Designing a minibinder against precorrin-2 dehydrogenase

The starting design is an 86-residue minibinder that lays its strands and their neighboring loops against a largely helical surface of precorrin-2 dehydrogenase from Gammaproteobacteria.

Target sequence: MMPLILTVPPRVLVIGAGKAGLIKVRSALRYQQDVTLMSTEFSAACQGETCRQIQADFYKMTAGEMSAWGLIYLTIPWPSSLTEQAFIELLAKELMAMDKLVCVSCQPSLGNVVNPCSRRVDDYTLTLSGADMRPKNTIVLTERLARQLALMLKDNVKHEKIPTL

Starting design: MTENSKYYEESLGRLGVNADDFDPDMRLILRDRETGKIYTLSSAPTENNPNELSLYLFDEEGNYIPFKERRALLKSGKFELVQIKQ

In silico complex, binder last:
């Protein structure tokens, strides 16, 4: 994937109300996005979120019914049913053909966007991504790098505003 | 409930944190009650299940603490919660 900084379309759909879904909801809300959470069932943890909630069966929806959202997170567990797997594969392709940003949490290769491991350090956002990054390795490296960046920024206070030319 | 999920919820519960309110964008800043040294506790989804989170502990110098040691430390009652950062 080519690294980009993108102003994401403001309407975000999160499908699945498990822990993975709530992580995406909370992250998008922190960035002041218009978030809709869709699921067949909602836990007590979901009841406290300030996003719009829709009770629906994802497997009965079409790509056209999702046209209002520019970023779609599929956070449901990877199904054991081959019919449901094929549904997810086809729907992701259809949404991306409609120029949507699609993240499939269990099968990232089916989508066109991922959220990297990131840490905020002062006014910077440090992100780490790679082809062979396990979540354990990524968080360990990112925490170490974020600490080093914080230290470097403290030193830069002593050298601020180096003139150009 | 998996053994990892039970470990996650109980470890956070000992720190006074509801597991449903903790996510990978957050950090717990912990103090060792005896030494005063600062630790950082983070979470991330597991490799095999995006609905399951693991806990990661870092010492005052930012060094990763291996699972056996961090499990023992989190069970020990050594830590007090100082701050929740986002």
């Amino acid at each position: 994937m080519m690294p980009l900084i993108l102003t994401v379309p403001p309407r975000v759909l999160v499908i699945g109300a498990g822990k993975a879904g709530l992580i995406k909801v909370r992250s998008a809300l922190r960035y002041q996005q218009d978030v809709t959470l869709m699921s067949t069932e909602f836990s007590a943890a979901c009841q406290g979120e300030t996003c719009r909630q829709i009770q629906a069966d994802f497997y009965k929806m079409t790509a056209g019914e999702m046209s209002a959202w520019g970023l779609i997170y599929l956070t449901i567990p990877w199904p054991s049913s081959l019919t449901e797997q094929a549904f997810i594969e086809l729907l992701a392709k259809e949404l991306m053909a409609m120029d949507k940003l699609v993240c499939v949490s269990c099968q990232p290769s089916l989508g066109n966007v991922v959220n990297p491991c990131s840490r905020r350090v002062d006014d910077y956002t440090l992100t780490l991504s790679g082809a062979d990054m396990r979540p354990k390795n990524t968080i360990v490296l990112t925490e170490r790098l974020a600490r080093q960046l914080a230290l470097m920024l403290k030193d830069n206070v002593k050298h601020e505003k180096i003139p150009t030319l | 409930m998996t053994e990892n999920s039970k470990y996650y919820e109980e470890s956070l519960g000992r720190l006074g944190v509801n597991a449903d309110d903790f996510d990978p964008d957050m950090r717990l800043i912990l103090r060792d009650r005896e030494t005063g040294k600062i630790y950082t506790l983070s979470s991330a989804p597991t490799e095999n299940n995006p609905n399951e989170l693991s806990l990661y502990l870092f010492d005052e110098e930012g060094n990763y603490i291996p699972f056996k040691e961090r499990r023992a430390l989190l069970k020990s009652g050594k830590f007090e919660l100082v701050q929740i950062k986002q």

Every structure and every effect on binding described here comes from computation, and none has been measured.

From the binder's strands, Ala44, Tyr56 and Phe58 gather around target Ile139, while Arg27 and Ser42 make polar contacts with target Glu143. Binder Pro24 and Leu53 rest on Ile23 of another target helix, and binder Asp23 and Asp25 form salt bridges with target Arg30. The binder loop from Glu47 to Asn51 reaches target Arg134, Cys106 and Ala20, and the loop from Glu60 to Tyr64 runs along target Lys136, Val140, Arg144 and Arg147. Each round mutates the current lead, initially this design, and is judged against it.

1. What happens when binder Ala44, in the second strand, is mutated to Met? The result is expected to be a stronger binder and becomes the current lead. Alanine reaches only target Ile139, whereas methionine also lies against Cys117 and Pro135. Its long, flexible side chain probably fills nonpolar space that a methyl group leaves open. Elsewhere, target Lys19 gains a salt bridge with binder Asp20 and a contact with binder Leu53.

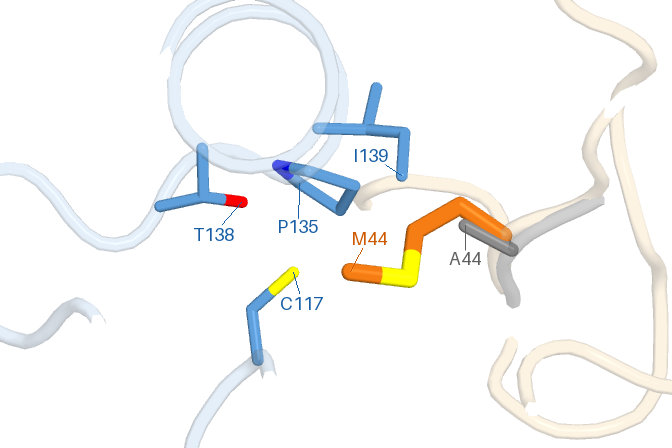
Ala44 to Met beside target Cys117, Pro135, Thr138 and Ile139, with the old side chain in gray, the new one in orange and target residues in blue. These views use one predicted model apiece and draw its polar contacts as dashes; some don't hold up in repeat predictions, and the text doesn't count them.

2. How does the binder fare with Pro45 to Leu, in the same strand, and Glu47 to Asp, in the following loop? It is expected to be a weaker binder, so neither mutation is kept. Pro45 only grazes target Pro135, and leucine finds new contacts with target Ala20 and Ile23. The shorter Asp47, however, keeps target Pro135 while losing Arg134. Binder Asn51 also loses its hydrogen bond to the backbone of target Ala20, and binder Asp20 its bridge to Lys19. These losses may outweigh the added packing, though the blame cannot be divided between the mutations.

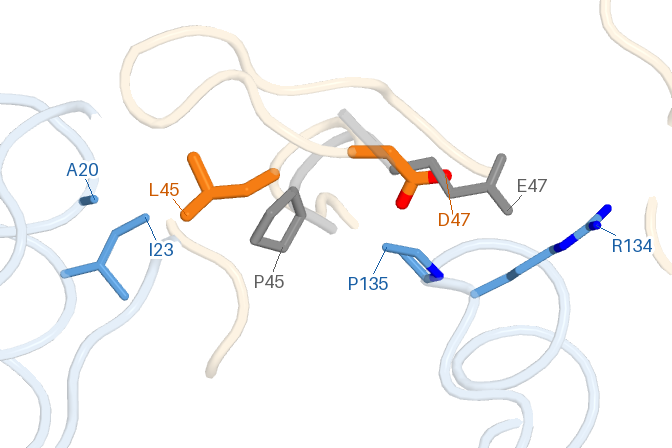
Pro45 to Leu and Glu47 to Asp, with target Ala20, Ile23, Arg134 and Pro135.

3. What does Asn51 to Leu, further along that binder loop, do on its own? A weaker binder is expected, and Asn51 stays. Leucine touches target Ala20, Thr75, Pro77 and Cys106, but its side chain cannot make asparagine's hydrogen bond to the Ala20 backbone. Other contacts shift too: target Lys19 leaves binder Asp20 and Leu53 and pairs with binder Glu9. A well-placed hydrogen bond seems to be worth more here than broader nonpolar contact.

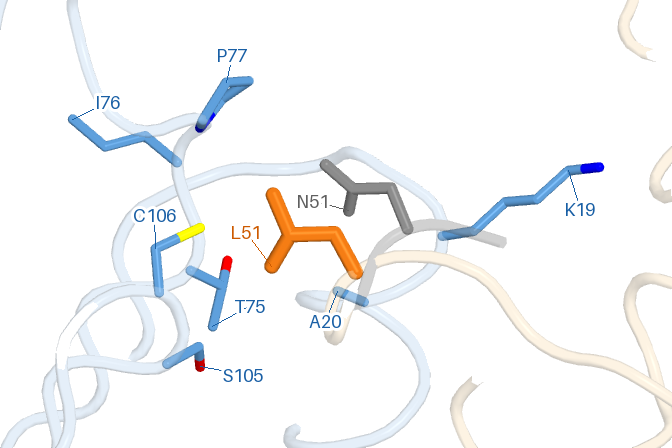
Asn51 to Leu among target residues including Ala20, Thr75, Pro77 and Cys106.

4. What if Glu47 to Asp is paired with Pro50 to Glu in the same binder loop? This variant is expected to be a weaker binder and is set aside. Glu47 lies against target Arg134 and Pro135, while aspartate merely brushes Pro135 and Lys136. At binder position 50, glutamate exchanges proline's contacts with target Ala20 and Cys106 for Ser105, and the bridge from binder Asp20 to Lys19 breaks. Shorter reach at 47, a charge near nonpolar residues at 50, or both could be responsible.

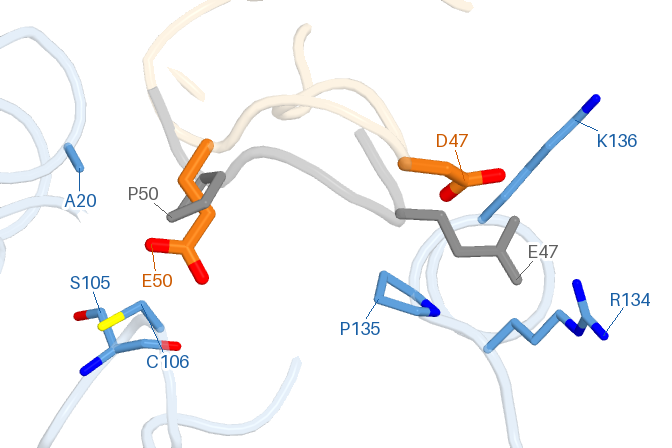
Pro50 to Glu and Glu47 to Asp, with target Ala20, Ser105, Cys106, Arg134, Pro135 and Lys136.

5. What comes of Asp25 to Trp and Gly62 to His, in separate binder loops? The design is expected to be a much weaker binder, and the current lead stands. Beforehand, Asp25 forms a salt bridge with target Arg30, and Gly62 sits just within reach of target Arg144 and Arg147. The mutant cannot be placed reliably on the target, so its contacts are unknown. Replacing a paired charge with a bulky ring is a plausible cost, but the histidine may contribute.

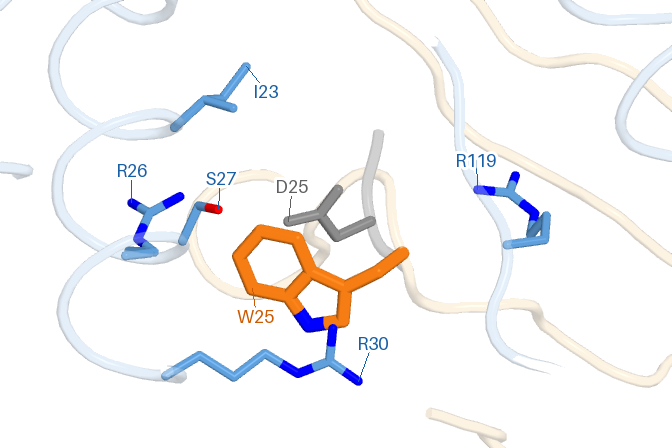
Asp25 to Trp, with target Ile23, Arg26, Ser27, Arg30 and Arg119.

6. How do the binder loop mutations Asn51 to Tyr and Glu60 to Gln play out? Together they are expected to give a much weaker binder, and both are dropped. Tyrosine leans on target Gly18 and Pro77 but gives up the hydrogen bond to Ala20. Binder position 60 bonds to target Arg147 through its backbone, which glutamine preserves, and binder Arg27 gains a salt bridge with target Glu143. Suspicion therefore falls on the tyrosine, although removing a negative charge near Arg147 could also matter.

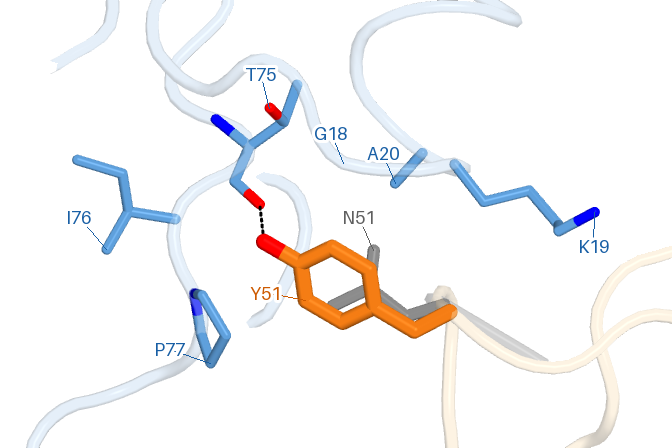
Asn51 to Tyr, with target Gly18, Lys19, Ala20, Thr75, Ile76 and Pro77.

7. What about Asn51 to Gln with Gly62 to Asp, in those same binder loops? The expectation is a much weaker binder, so the current lead is unchanged. Glutamine keeps the amide but is a carbon longer, and it bonds to the target backbone at Lys19 and Thr75 instead of Ala20. Asp62 improves on glycine's faint contacts with a backbone hydrogen bond to target Arg144 and a salt bridge with Arg147. Meanwhile, binder Asp20 and Leu53 both lose target Lys19. The contacts do not readily explain so large a drop, but every replacement for Asn51 is bigger and loses the Ala20 bond, suggesting that exact geometry matters.

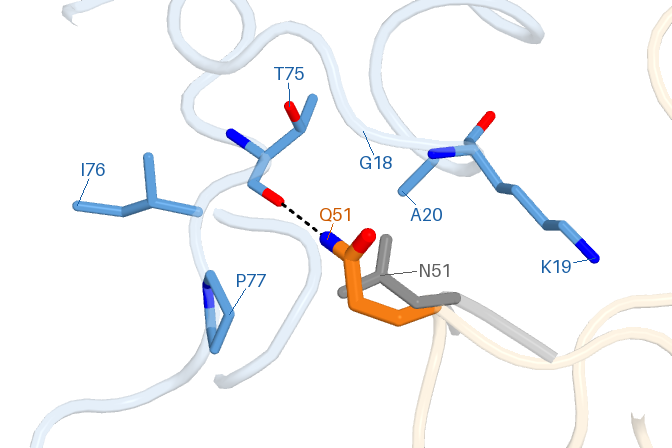
Asn51 to Gln among target residues including Lys19, Ala20, Thr75 and Pro77.

8. Where do Glu47 to Leu and Pro50 to Arg, sharing a loop, take the binder? It is expected to be a much weaker binder, and the pair is discarded. Leucine retains target Pro135 but loses Arg134, and arginine only skims target Ala20, Ser105 and Pro135 where proline rests on Ala20 and Cys106. New polar contacts from binder Arg27 and Tyr64 do not compensate. Both mutations make the loop more positive, which probably suits this arginine- and lysine-rich surface poorly.

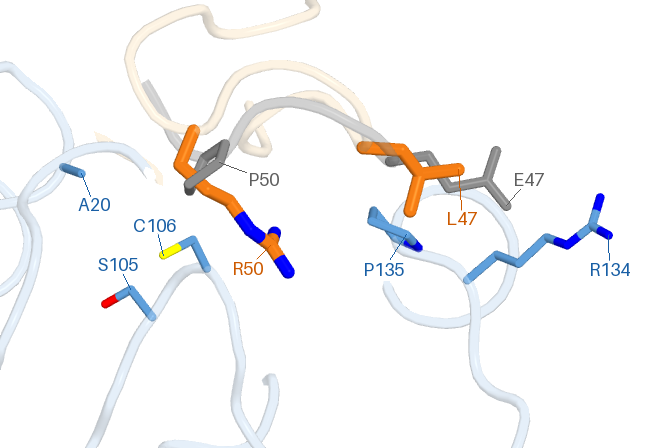
Pro50 to Arg and Glu47 to Leu, with target Ala20, Ser105, Cys106, Arg134 and Pro135.

9. What follows from Pro50 to Met and Gly62 to Ala, both in binder loops? A stronger binder is expected, and this becomes the current lead. Methionine keeps proline's contacts with target Ala20 and Cys106 and extends to Thr75, Ile76, Pro77 and Ser105. Alanine settles against target Arg144 and Arg147, which glycine hardly reaches, and binder Asn63 gains a hydrogen bond to Arg144. Each mutation appears to fill space without adding charge, and either could supply the gain.

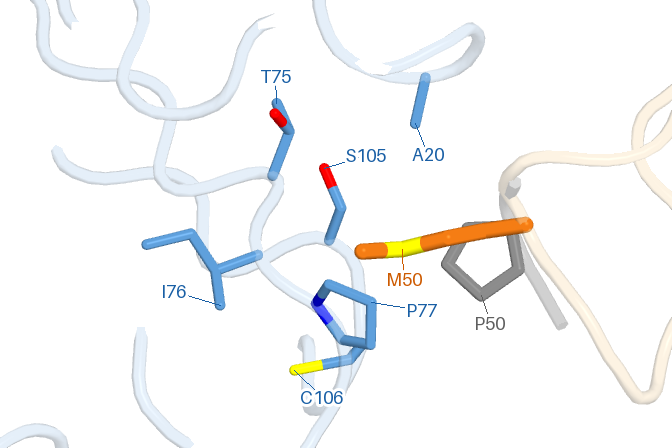
Pro50 to Met, with target Ala20, Thr75, Ile76, Pro77, Ser105 and Cys106.

10. What is the effect of Asp23 to Glu, in the loop before the binder's first strand? The mutant is expected to be a much weaker binder, so Asp23 remains. Aspartate forms a salt bridge with target Arg30, while the glutamate version yields no trustworthy arrangement of the complex. Because the charge is the same, the likely lesson is that side-chain length matters, either for the bridge or for the shape of the loop.

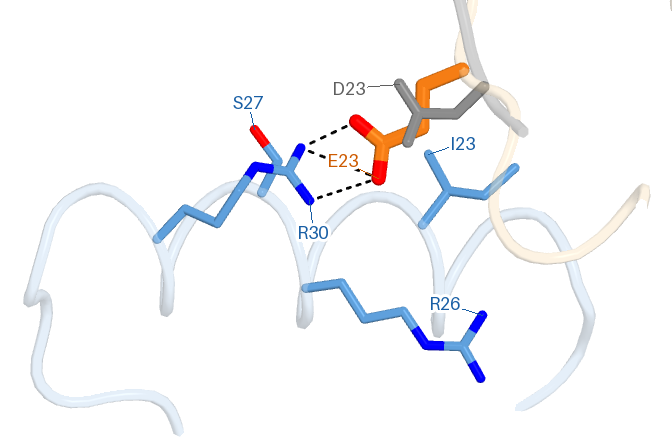
Asp23 to Glu, with target Ile23, Arg26, Ser27 and Arg30.

11. How does the binder respond to Tyr8 to Phe, in its first helix, and Tyr64 to Glu, in a loop? It is expected to be a stronger binder, and both mutations join the current lead. Neither residue at position 8 holds a lasting contact with the target. Glu64 keeps tyrosine's contact with target Val140 but no longer lies against Lys136, and binder Asp20 loses its bridge to Lys19. These contacts do not account for the gain, though a negative charge near target Lys136 may help.

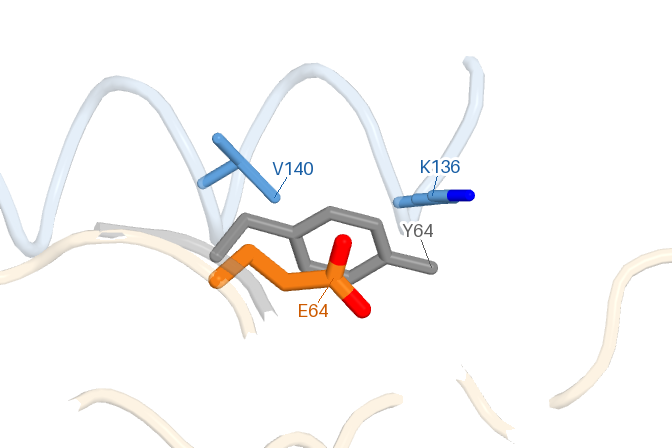
Tyr64 to Glu, with target Lys136 and Val140.

12. What does Glu61 to Asp do in that same binder loop? Predicted binding is about the same, and Glu61 is retained. Glutamate makes only glancing contact with target Arg147, whereas aspartate forms a salt bridge with it, and binder Asn51 picks up target Gly18. A surface salt bridge often barely repays the cost of taking its charges away from water, which may be the case here.

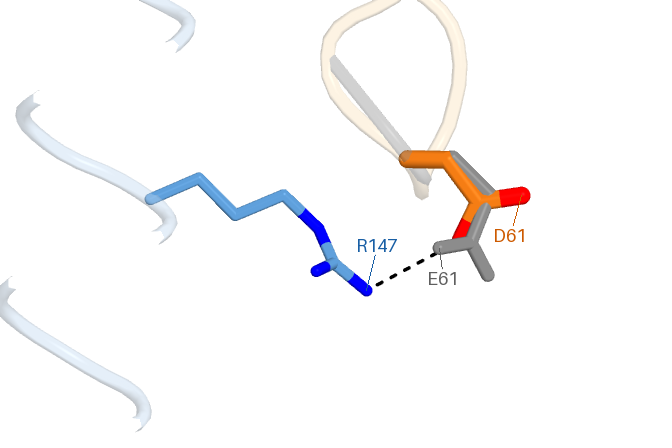
Glu61 to Asp, with target Arg147.

13. What results from Phe22 to Leu, in a binder loop, and Arg70 to Gln, in its second helix? The pair is expected to make a stronger binder and is carried forward. Phe22 just grazes target Lys19, and Leu22, Arg70 and Gln70 have no persistent target contact. The gains appear elsewhere: binder Asp20 and Arg27 form salt bridges with target Lys19 and Glu143, respectively, and binder Met26 meets target Arg30. The effect is presumably indirect, perhaps through a resettled loop or a less positive binder, and neither mutation can claim it alone.

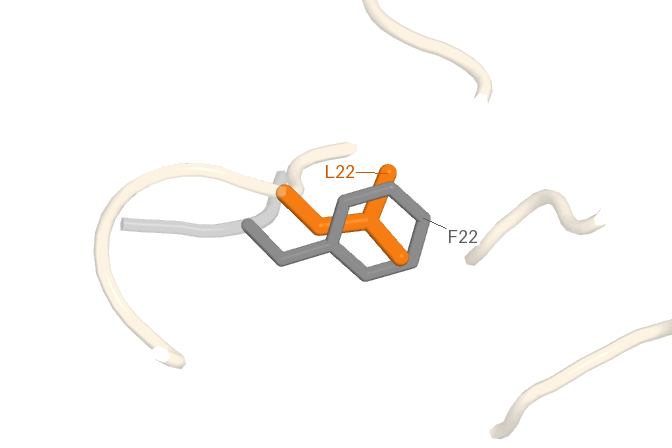
Phe22 to Leu, with no target residue near enough to be drawn.

14. What happens with Ser42 to Trp, in the binder's second strand, and Ala62 to Trp, in a loop? A much weaker binder is expected, and neither is adopted. Ser42 hydrogen bonds to target Arg119 and Glu143 and touches Ile139, while Ala62 sits against target Arg144 and Arg147. With the tryptophans, the binder's position is too uncertain to read contacts from. Large rings probably crowd one or both sites, and the serine hydroxyl is gone as well.

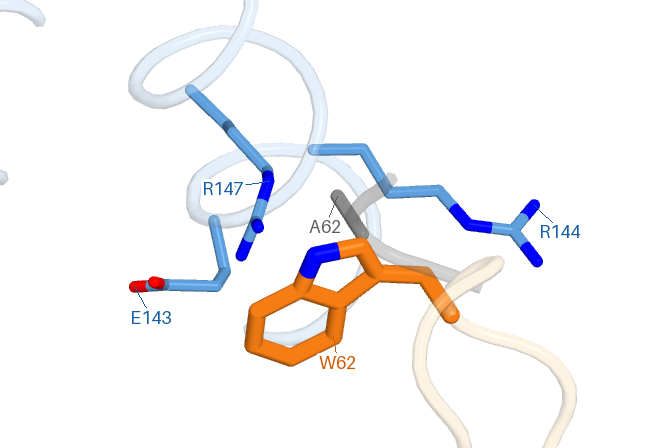
Ala62 to Trp, with target Glu143, Arg144 and Arg147.

15. How does the binder loop mutation Asn63 to Thr turn out? It is expected to leave binding essentially unchanged, so the current lead keeps Asn63. Asparagine's hydrogen bond to target Arg144 gives way to a faint touch, and binder Glu47 loses a salt bridge with target Arg134. Neither interaction seems to be decisive in this setting.

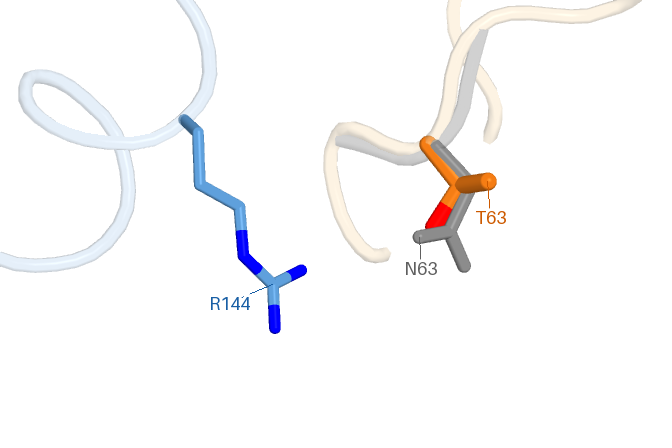
Asn63 to Thr, with target Arg144.

The best design overall comes from round 13 and is expected to be a much stronger binder than the start, with a confidently predicted interface. It carries Tyr8 to Phe, Phe22 to Leu, Ala44 to Met, Pro50 to Met, Gly62 to Ala, Tyr64 to Glu and Arg70 to Gln.

Final design: MTENSKYFEESLGRLGVNADDLDPDMRLILRDRETGKIYTLSSMPTENNMNELSLYLFDEEANEIPFKEQRALLKSGKFELVQIKQ

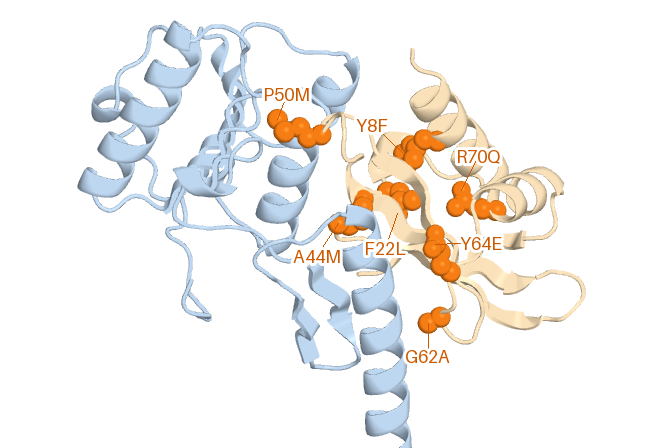
The whole final complex, with the target in pale blue, the binder in pale orange and side chains that differ from the start as orange spheres.

For this target, the predictions favor a nonpolar center with flexible side chains filling its gaps. Binder Met44, Tyr56 and Phe58 surround target Ile139, binder Pro24 and Leu53 cover target Ile23, and binder Met50 reaches the patch around target Ala20, Pro77 and Cys106. Of the adopted mutations, only Met44 is supported by a round of its own.

Around that center, they favor acidic binder residues facing the target's positive charges: Asp20 at Lys19, Asp23 and Asp25 at Arg30, Glu47 at Arg134, and Glu64, which pairs with Lys136 in the final model. They also favor compact residues at close approaches, with binder Asn51 bonding to the target backbone, Ser42 to target Arg119 and Glu143, and Ala62 resting against target Arg144 and Arg147. Binder positions 61 and 63 tolerate the modest substitutions tried.

The predictions argue against lengthening binder Asp23 or enlarging Asn51. Less certainly, since these mutations come in pairs, they disfavor a charge at 50, a shorter or nonpolar residue at 47, aspartate at 62, and bulky rings at 25, 42 or 62. They favor added packing that leaves the closely fitted polar contacts of binder Asp23 and Asn51 in place.